A lysine stands at the rim of this site, offering a positive charge and hydrogen-bonding groups beside a largely hydrophobic stretch of helices. It belongs to our target, an ArnR1-like winged helix-turn-helix domain-containing protein from unclassified Nitrososphaerota. All structures and binding changes here are computational predictions, not experimental observations.

Target sequence: MSAAYGTNLMSSVMEGKTISRKVNFRCKHEILRDILGYVKEQPRIKTHIMHHCNLSYTMLSFYLQLCIGMGLLVWDLSNSGALRITESGHRLFQVLMMLKGGM

Starting minibinder, 83 residues: DDEELVIELFRTITGEPDAPRVVREARREVREQRGLPSPTGVRRVLSRVEELIKRGFPRLSPEAVVLVASLILFFLLNEEAAQ

Folding the sequences together gives this model.
Amino acid sequence: MSAAYGTNLMSSVMEGKTISRKVNFRCKHEILRDILGYVKEQPRIKTHIMHHCNLSYTMLSFYLQLCIGMGLLVWDLSNSGALRITESGHRLFQVLMMLKGGM
Amino acid sequence: DDEELVIELFRTITGEPDAPRVVREARREVREQRGLPSPTGVRRVLSRVEELIKRGFPRLSPEAVVLVASLILFFLLNEEAAQ
């Protein structure tokens, strides 16, 4: 029954509006750093990335398409539905860590 | 602003003090590639930026070219398209 699913989406939109304001305080490089840092530990599925990084579905899709297109993340064919970090992704993560604290 | 940040990161990573022209040209390429969220579109723009960097600094290693091209694309791409 998809009606209950649709009702849950409306409730999430109202609450997500408040939550999105807090998430939108992060700069885009902080979001990328969070994604790459989480995935570099082990392959992660999209849903886990979304929840760990506190992202909306729209923002998750945008950042993952960027990461995949730039070759920072790739699909882990041995772990269905999971993304793994590449060598390029690891290097970009190190640069992003430099921004965080002047390492 | 983000362009100046990218120029400073470019200089730090590559040691090339006079990078601003190449970064600004690459920024124009990124801005002219609207609707970039598809991986194929992103890869195409990245390749164009890589070419610009290689032309401007032919002695950079392939790793450095990819890294600074990725910085340019990421920092200079407006994320509003996802919203």

That lysine is the target's Lys28. Nearby lie its Leu32, Leu66 and Met70, and a helix bearing Arg91, Leu92, Val95, Leu96 and Leu99. Edits always refer to the binder, and each variant is made from and compared with the current lead, initially the starting design.

Is V42T+L46H affinity-enhancing, affinity-reducing or neutral? Val42 and Leu46, in binder helix 3, both rest against target Met70, and Val42 also meets Leu66 and Gly69.

Result: Predicted to be strongly affinity-reducing. No reliable complex emerges. Both edits bring polar groups to a greasy patch, which may be costly, though their effects cannot be separated.

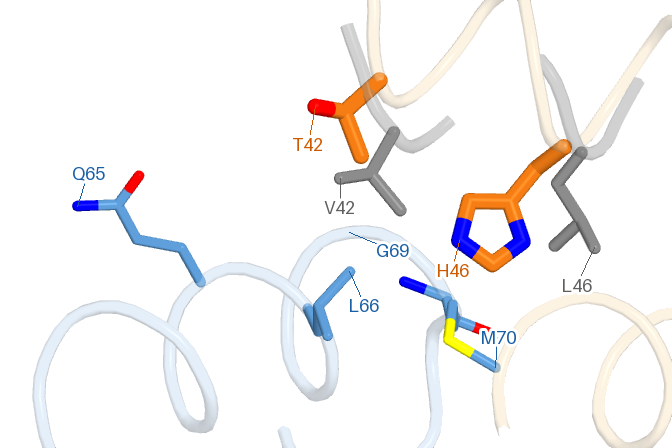
V42T+L46H near target Leu66, Gly69 and Met70, with old side chains gray, new ones orange and target residues blue. Only one of the repeated predictions is pictured each time, with dashes for its possible hydrogen bonds; only those that persist from model to model count as bonds in the text.

How would you categorise L46K+V66D+E79D? Leu46 lies against target Met70, and Val66 in helix 4 grazes target Ser88. Glu79, in the tail loop, contacts target Phe62 and hydrogen-bonds to Tyr63.

Result: Strongly affinity-enhancing in the model; this becomes the current lead. Lys46 keeps the Met70 packing and adds a hydrogen bond to its backbone. Asp66 hydrogen-bonds to Ser88 and forms a salt bridge with Arg91, while Asp79 only brushes Lys28. The new polar links plausibly outweigh the contacts lost, including binder Leu77's backbone bond to Lys28, but no single edit can claim the gain.

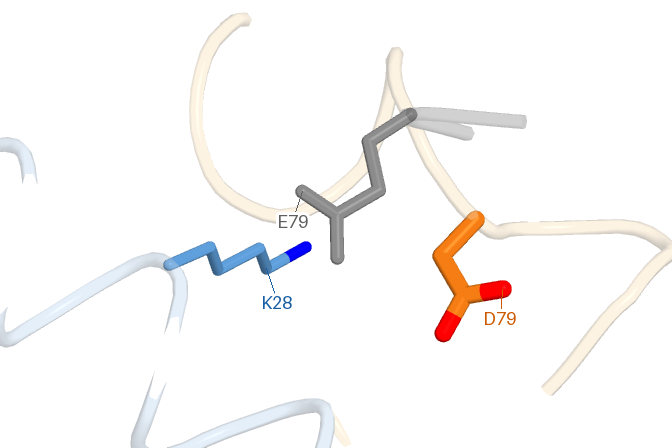
E79D beside target Lys28.

Does K46G+L67F+S70N cost us anything in binding? Lys46 holds target Met70. In helix 4, Leu67 sits against target Arg91, Leu92 and Val95, while Ser70 skims target Met70, Leu72 and Leu92.

Result: Yes, a large loss is predicted, with no dependable docking. Glycine removes the lysine side chain and tends to destabilise helices, phenylalanine may crowd its neighbours, and asparagine puts an amide among nonpolar groups. Any could contribute.

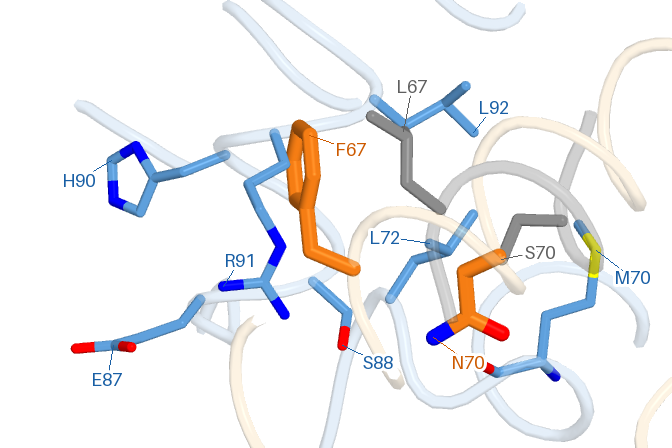
L67F+S70N near target Met70, Leu72, Arg91 and Leu92.

How would you classify S70F+L71F+F74L? All three sit in helix 4: Ser70 lightly meets target Met70, Leu72 and Leu92, Leu71 touches Leu92, and Phe74 lies against Lys28, His29 and Leu32.

Result: Predicted to be affinity-reducing. The binder shifts, with Phe70 reaching target Leu32, Met70, Leu72 and Leu92, Phe71 moving to Leu96 and Leu99, and Leu74 to Leu66. Binder Lys46 loses its hydrogen bond and Glu63 leaves target Arg91. The new rings may be accommodated only by displacing useful contacts.

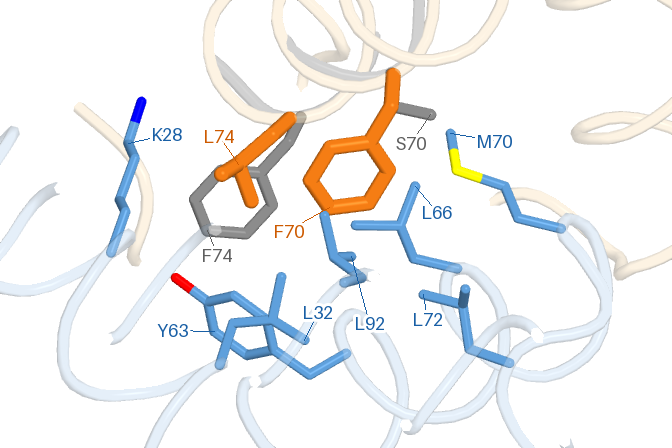
F74L and S70F among target Lys28, Leu32, Leu66, Met70 and Leu92.

Where does L5N+V42I fall: enhancing, reducing or neutral? Leu5 in helix 1 grazes target Leu99, and Val42 nestles against target Leu66, Gly69 and Met70.

Result: Affinity-reducing, by prediction. Ile42 keeps those partners and adds Gln65, but Asn5 has no stable contact and binder Leu9 loses target Val95. Helix 1 may have loosened, although other contacts appear and the cause remains unclear.

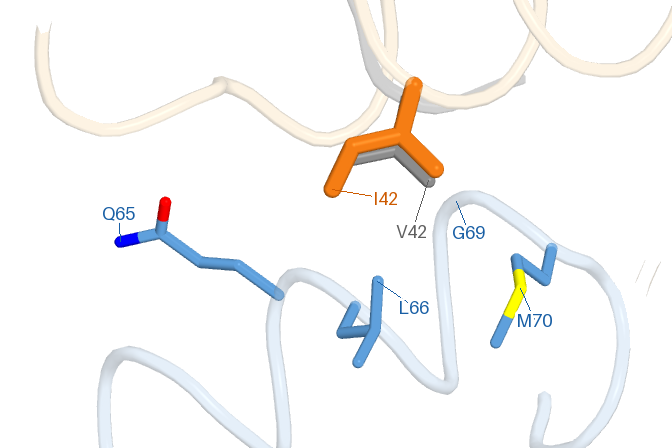
V42I against target Gln65, Leu66, Gly69 and Met70.

Is there a binding cost to D66Y+N78I? Asp66 bonds to target Ser88 and Arg91, whereas Asn78, in the tail, has no regular partner.

Result: Yes, the model predicts a heavy loss and finds no convincing complex. Tyrosine is bulky and cannot replace the charge pairing with Arg91, which makes it the likelier cause, though it is not tested alone.

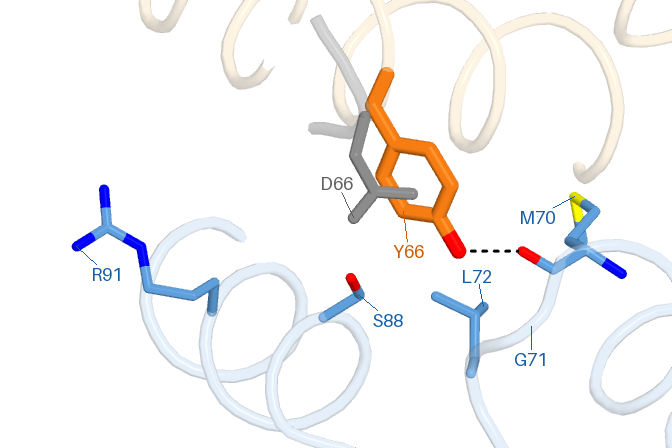
D66Y near target Ser88 and Arg91.

Is D2N+P39K+K46Q enhancing, reducing or neutral toward the target? Asp2 forms a salt bridge with target Lys28, Pro39 in helix 3 contacts target Gln65 and Ile68, and Lys46 engages the backbone and side chain of target Met70.

Result: Predicted to be sharply affinity-reducing, without a trustworthy pose. Asparagine gives up a charge, lysine replaces a compact ring, and glutamine has a shorter reach than lysine. The damage may be shared.

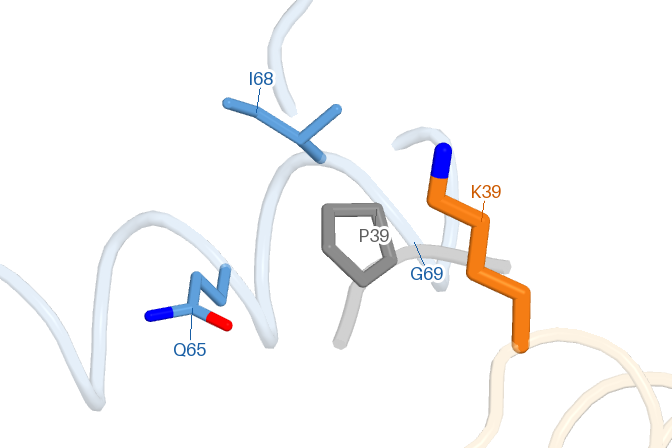
P39K beside target Gln65, Ile68 and Gly69.

Which category fits P39A+F74L? Pro39 leans on target Gln65 and Ile68, and Phe74 on target Lys28, His29 and Leu32.

Result: Predicted to be affinity-enhancing, and it becomes the current lead. Ala39 retains Ile68 and makes a backbone hydrogen bond to Gln65; unlike proline, alanine has a backbone NH to offer. Leu74 keeps the ring's partners, adds Leu96 and bonds to Lys28 through its backbone. Binder Leu77 regains its Lys28 bond as Asp2 and Phe75 lose theirs, and binder Leu71 recovers target Val95. Leucine may seat better here, but F74L also featured in an earlier setback, so the credit belongs to the pair.

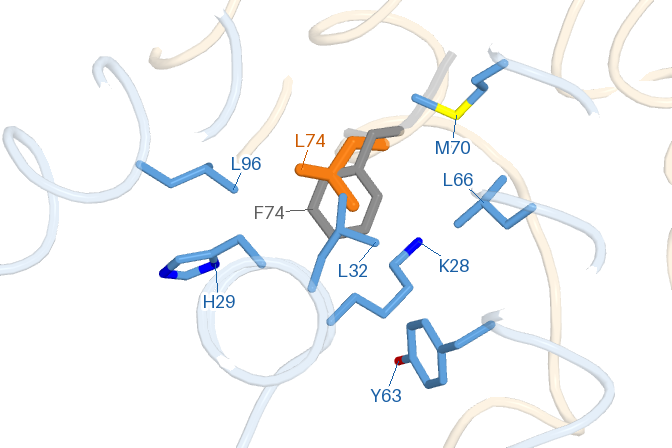
F74L among target Lys28, His29, Leu32 and Leu96.

Do we give up any binding with S70W+L74V? Ser70 lightly touches target Met70, Leu72, Ser88 and Leu92, and Leu74 spans target Lys28, His29, Leu32 and Leu96.

Result: Yes, a great deal in the prediction, which settles on no reliable arrangement. Tryptophan may overfill the space at position 70, while the shorter, beta-branched valine may underfill that at 74.

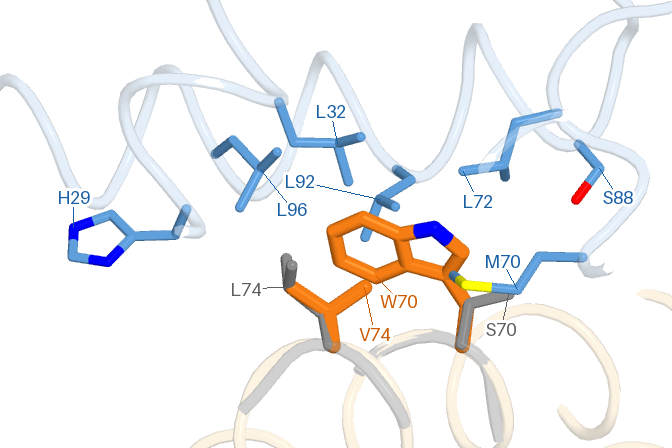
S70W+L74V near target His29, Leu32, Met70, Leu72 and Leu92.

How should we classify I13Y+S70L? Ile13 in helix 1 has no lasting target contact, and Ser70 only skirts the patch around target Met70.

Result: Affinity-reducing in the model. Tyr13 reaches target Val95 and Met98, and Leu70 packs against target Met70, Leu72 and Leu92. However, binder Leu67 loses Arg91 and Leu71 loses Val95, suggesting that the added bulk disturbs helix 4's existing fit.

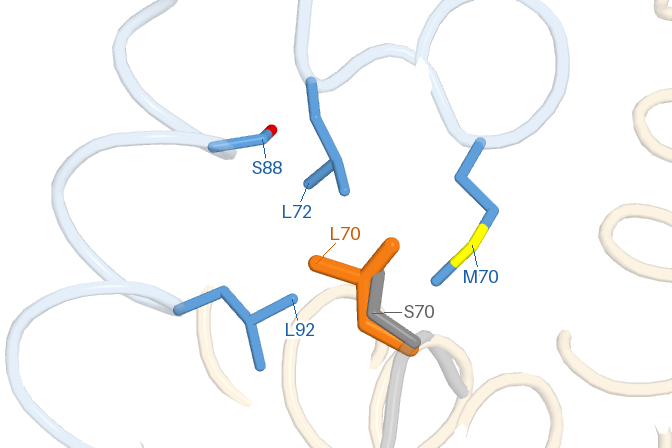
S70L beside target Met70, Leu72, Ser88 and Leu92.

And how would you categorise I13Y+S70L+E80P? Glu80 in the tail, like Ile13, has no consistent partner, and Ser70 makes only glancing contacts.

Result: Predicted to be affinity-reducing. The pose moves and Pro80 meets target Phe62. Tyr13 touches Val95 and Leu70 packs as before, but the same two helix 4 contacts disappear. The added proline does not rescue the pair.

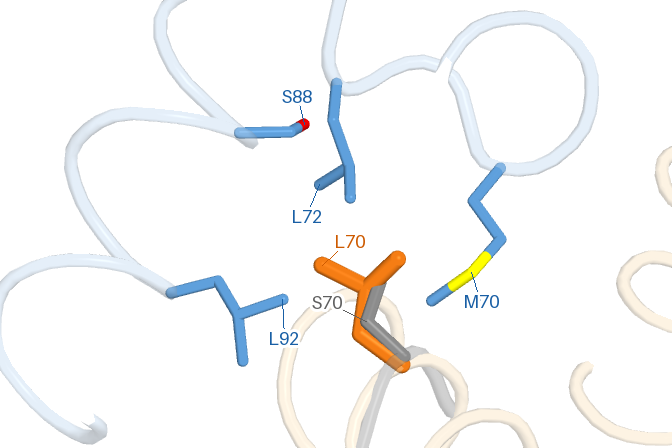
S70L with target Met70, Leu72, Ser88 and Leu92.

Does P37G+S70L+L77V cost us binding? Pro37, in the loop before helix 3, rests on target Phe62. Ser70 brushes the target's Met70 patch, and Leu77 makes a backbone bond to target Lys28.

Result: No cost; predicted binding roughly holds, and the current lead stays. Gly37 and Val77 just graze Gln65 and Lys28, respectively. Leu70 again packs in, while binder Leu71 loses Leu92 and Val95. New contacts from binder Leu74, Phe75 and Ala81 to target Leu92, Leu96 and Phe62 may compensate.

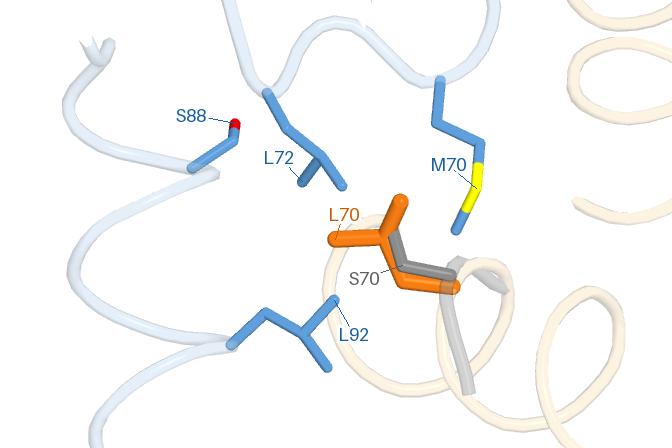
S70L facing target Met70, Leu72, Ser88 and Leu92.

Would you call E63P+S70L enhancing, reducing or neutral? Glu63 in helix 4 lies along target Arg91, with Ser70 at the fringe of target Met70, Leu72 and Leu92.

Result: Affinity-reducing, as computed. Pro63 scarcely reaches Arg91 and may strain the helix. Leu70 makes its usual contacts, and binder Leu71 loses target Val95, as in every S70L variant. That recurrence suggests that leucine here trades one contact for others.

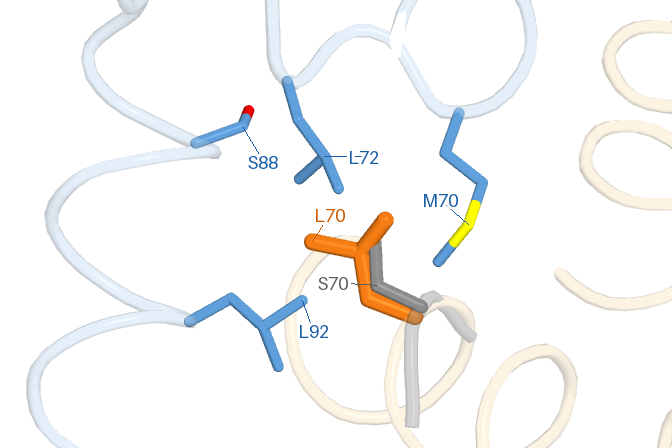
S70L near target Met70, Leu72, Ser88 and Leu92.

In which category is P37L+L73V+D79F? Pro37 touches target Phe62, and Leu73 in helix 4 touches target Met70. Asp79 now contacts Phe62 too, and forms a salt bridge with target Lys28.

Result: Predicted to be about affinity-neutral, so the current lead is kept. In a shifted pose, Leu37 and Phe79 both meet Phe62, Val73 retains Met70, and binder Phe75 gains target Leu96. Hydrophobic packing may offset the lost salt bridge.

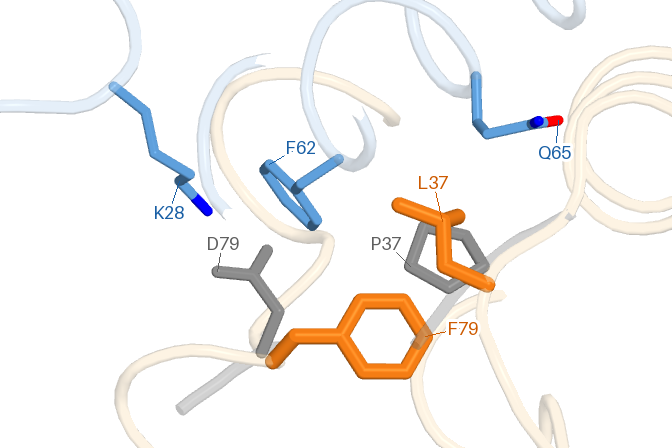
P37L and D79F around target Lys28, Phe62 and Gln65.

Do we pay anything in binding for E63L+L67M+D79E? Glu63 contacts target Arg91, Leu67 covers Arg91, Leu92 and Val95, and Asp79 pairs with target Lys28.

Result: Yes, binding is predicted to drop. Leu63 and Met67 keep the same partners, but Glu79 hardly reaches Lys28, and binder Leu77 loses its bond there. The longer acid may fit poorly, and removing a negative charge beside Arg91 could also matter.

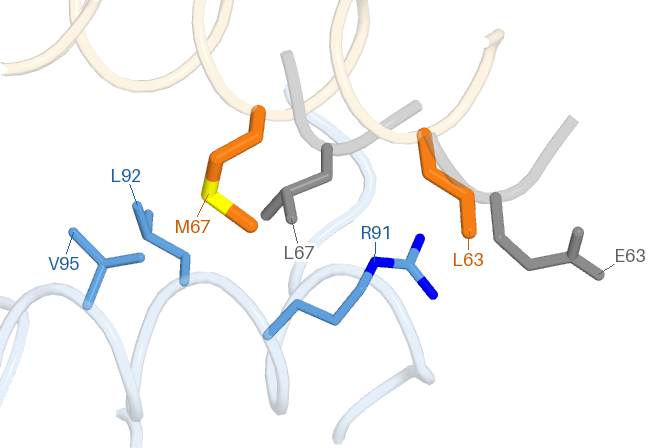
L67M and E63L against target Arg91, Leu92 and Val95.

What class would you give R43T+L71F+F75E? Arg43 in helix 3 lies over target Gly69. In helix 4, Leu71 contacts target Leu92 and Val95, and Phe75 contacts target His29 and Leu99.

Result: Predicted to be affinity-reducing. Thr43 hydrogen-bonds to the Gly69 backbone, and Glu75 bonds to Lys28 and His29. Phe71 swaps its partners for Leu99, while binder Leu9 loses Leu99 and Leu74 loses Leu96. The extra hydrogen bonds apparently fail to repay the disrupted hydrophobic packing.

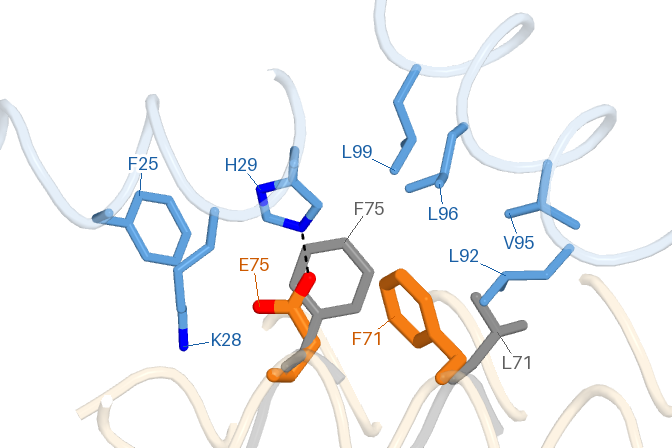
F75E and L71F near target Lys28, His29, Leu92, Val95 and Leu99.

Is L74R+A82L enhancing, reducing or affinity-neutral? Leu74 sits among target Lys28, His29, Leu32 and Leu96, and Ala82 in the tail touches target Lys28 and Phe62.

Result: Strongly affinity-reducing in the prediction, with no credible bound pose. Arginine would put a positive charge in a largely nonpolar pocket beside a lysine. That seems the likelier problem, though Leu82 could also crowd the tail.

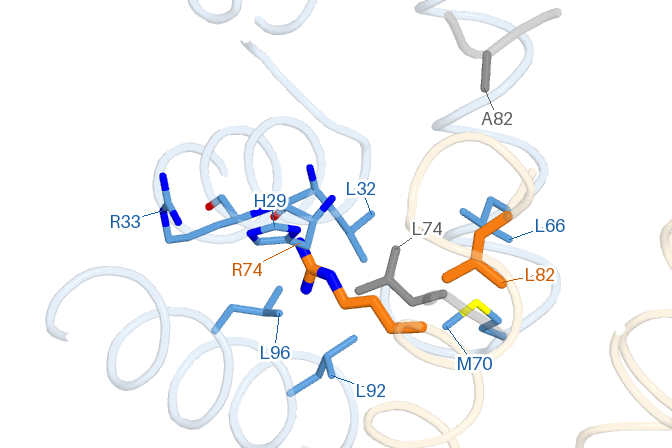
L74R near target His29, Leu32, Leu66, Met70, Leu92 and Leu96.

The best design overall is therefore the P39A+F74L variant, which carries P39A+L46K+V66D+F74L+E79D relative to the start. It is predicted to bind far better than the starting design, with a confidently modelled interface.

Final sequence: DDEELVIELFRTITGEPDAPRVVREARREVREQRGLPSATGVRRVKSRVEELIKRGFPRLSPEAVDLVASLILLFLLNDEAAQ

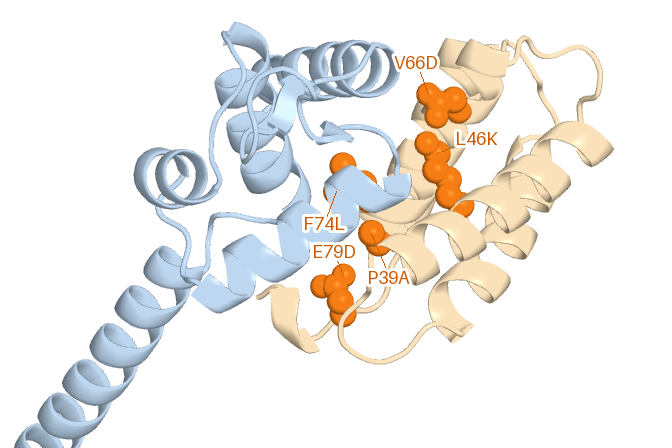
The final complex, with the target pale blue, the binder pale orange and side chains that differ from the start as orange spheres.

So what does this target want? The predictions favor a hydrophobic core of moderate-sized side chains. Binder Leu67 and Leu71 cover target Leu92 and Val95, Leu74 sits by Leu32 and Leu96, and Val42 and Leu73 meet Met70. Binder Phe75, Leu5 and Leu9 cover target Leu99.

Around that core, they favor well-placed polar partners: an aspartate at binder position 66 for target Ser88 and Arg91, a lysine at 46 for the Met70 backbone, and an alanine at 39 whose backbone bonds to Gln65. Target Lys28 takes backbone bonds from binder residues 74 and 77 and a salt bridge from Asp79, although the tail and the loop at 37 tolerate some change.

The predictions argue against aromatic rings at binder positions 66, 67, 70 and 71, charges at 74 and 75, and giving up Lys46. A small serine suffices at 70, where no larger residue comes with a predicted gain. Because these edits come in groups, each preference is an inference, but new contacts repeatedly fail to help when established ones are lost.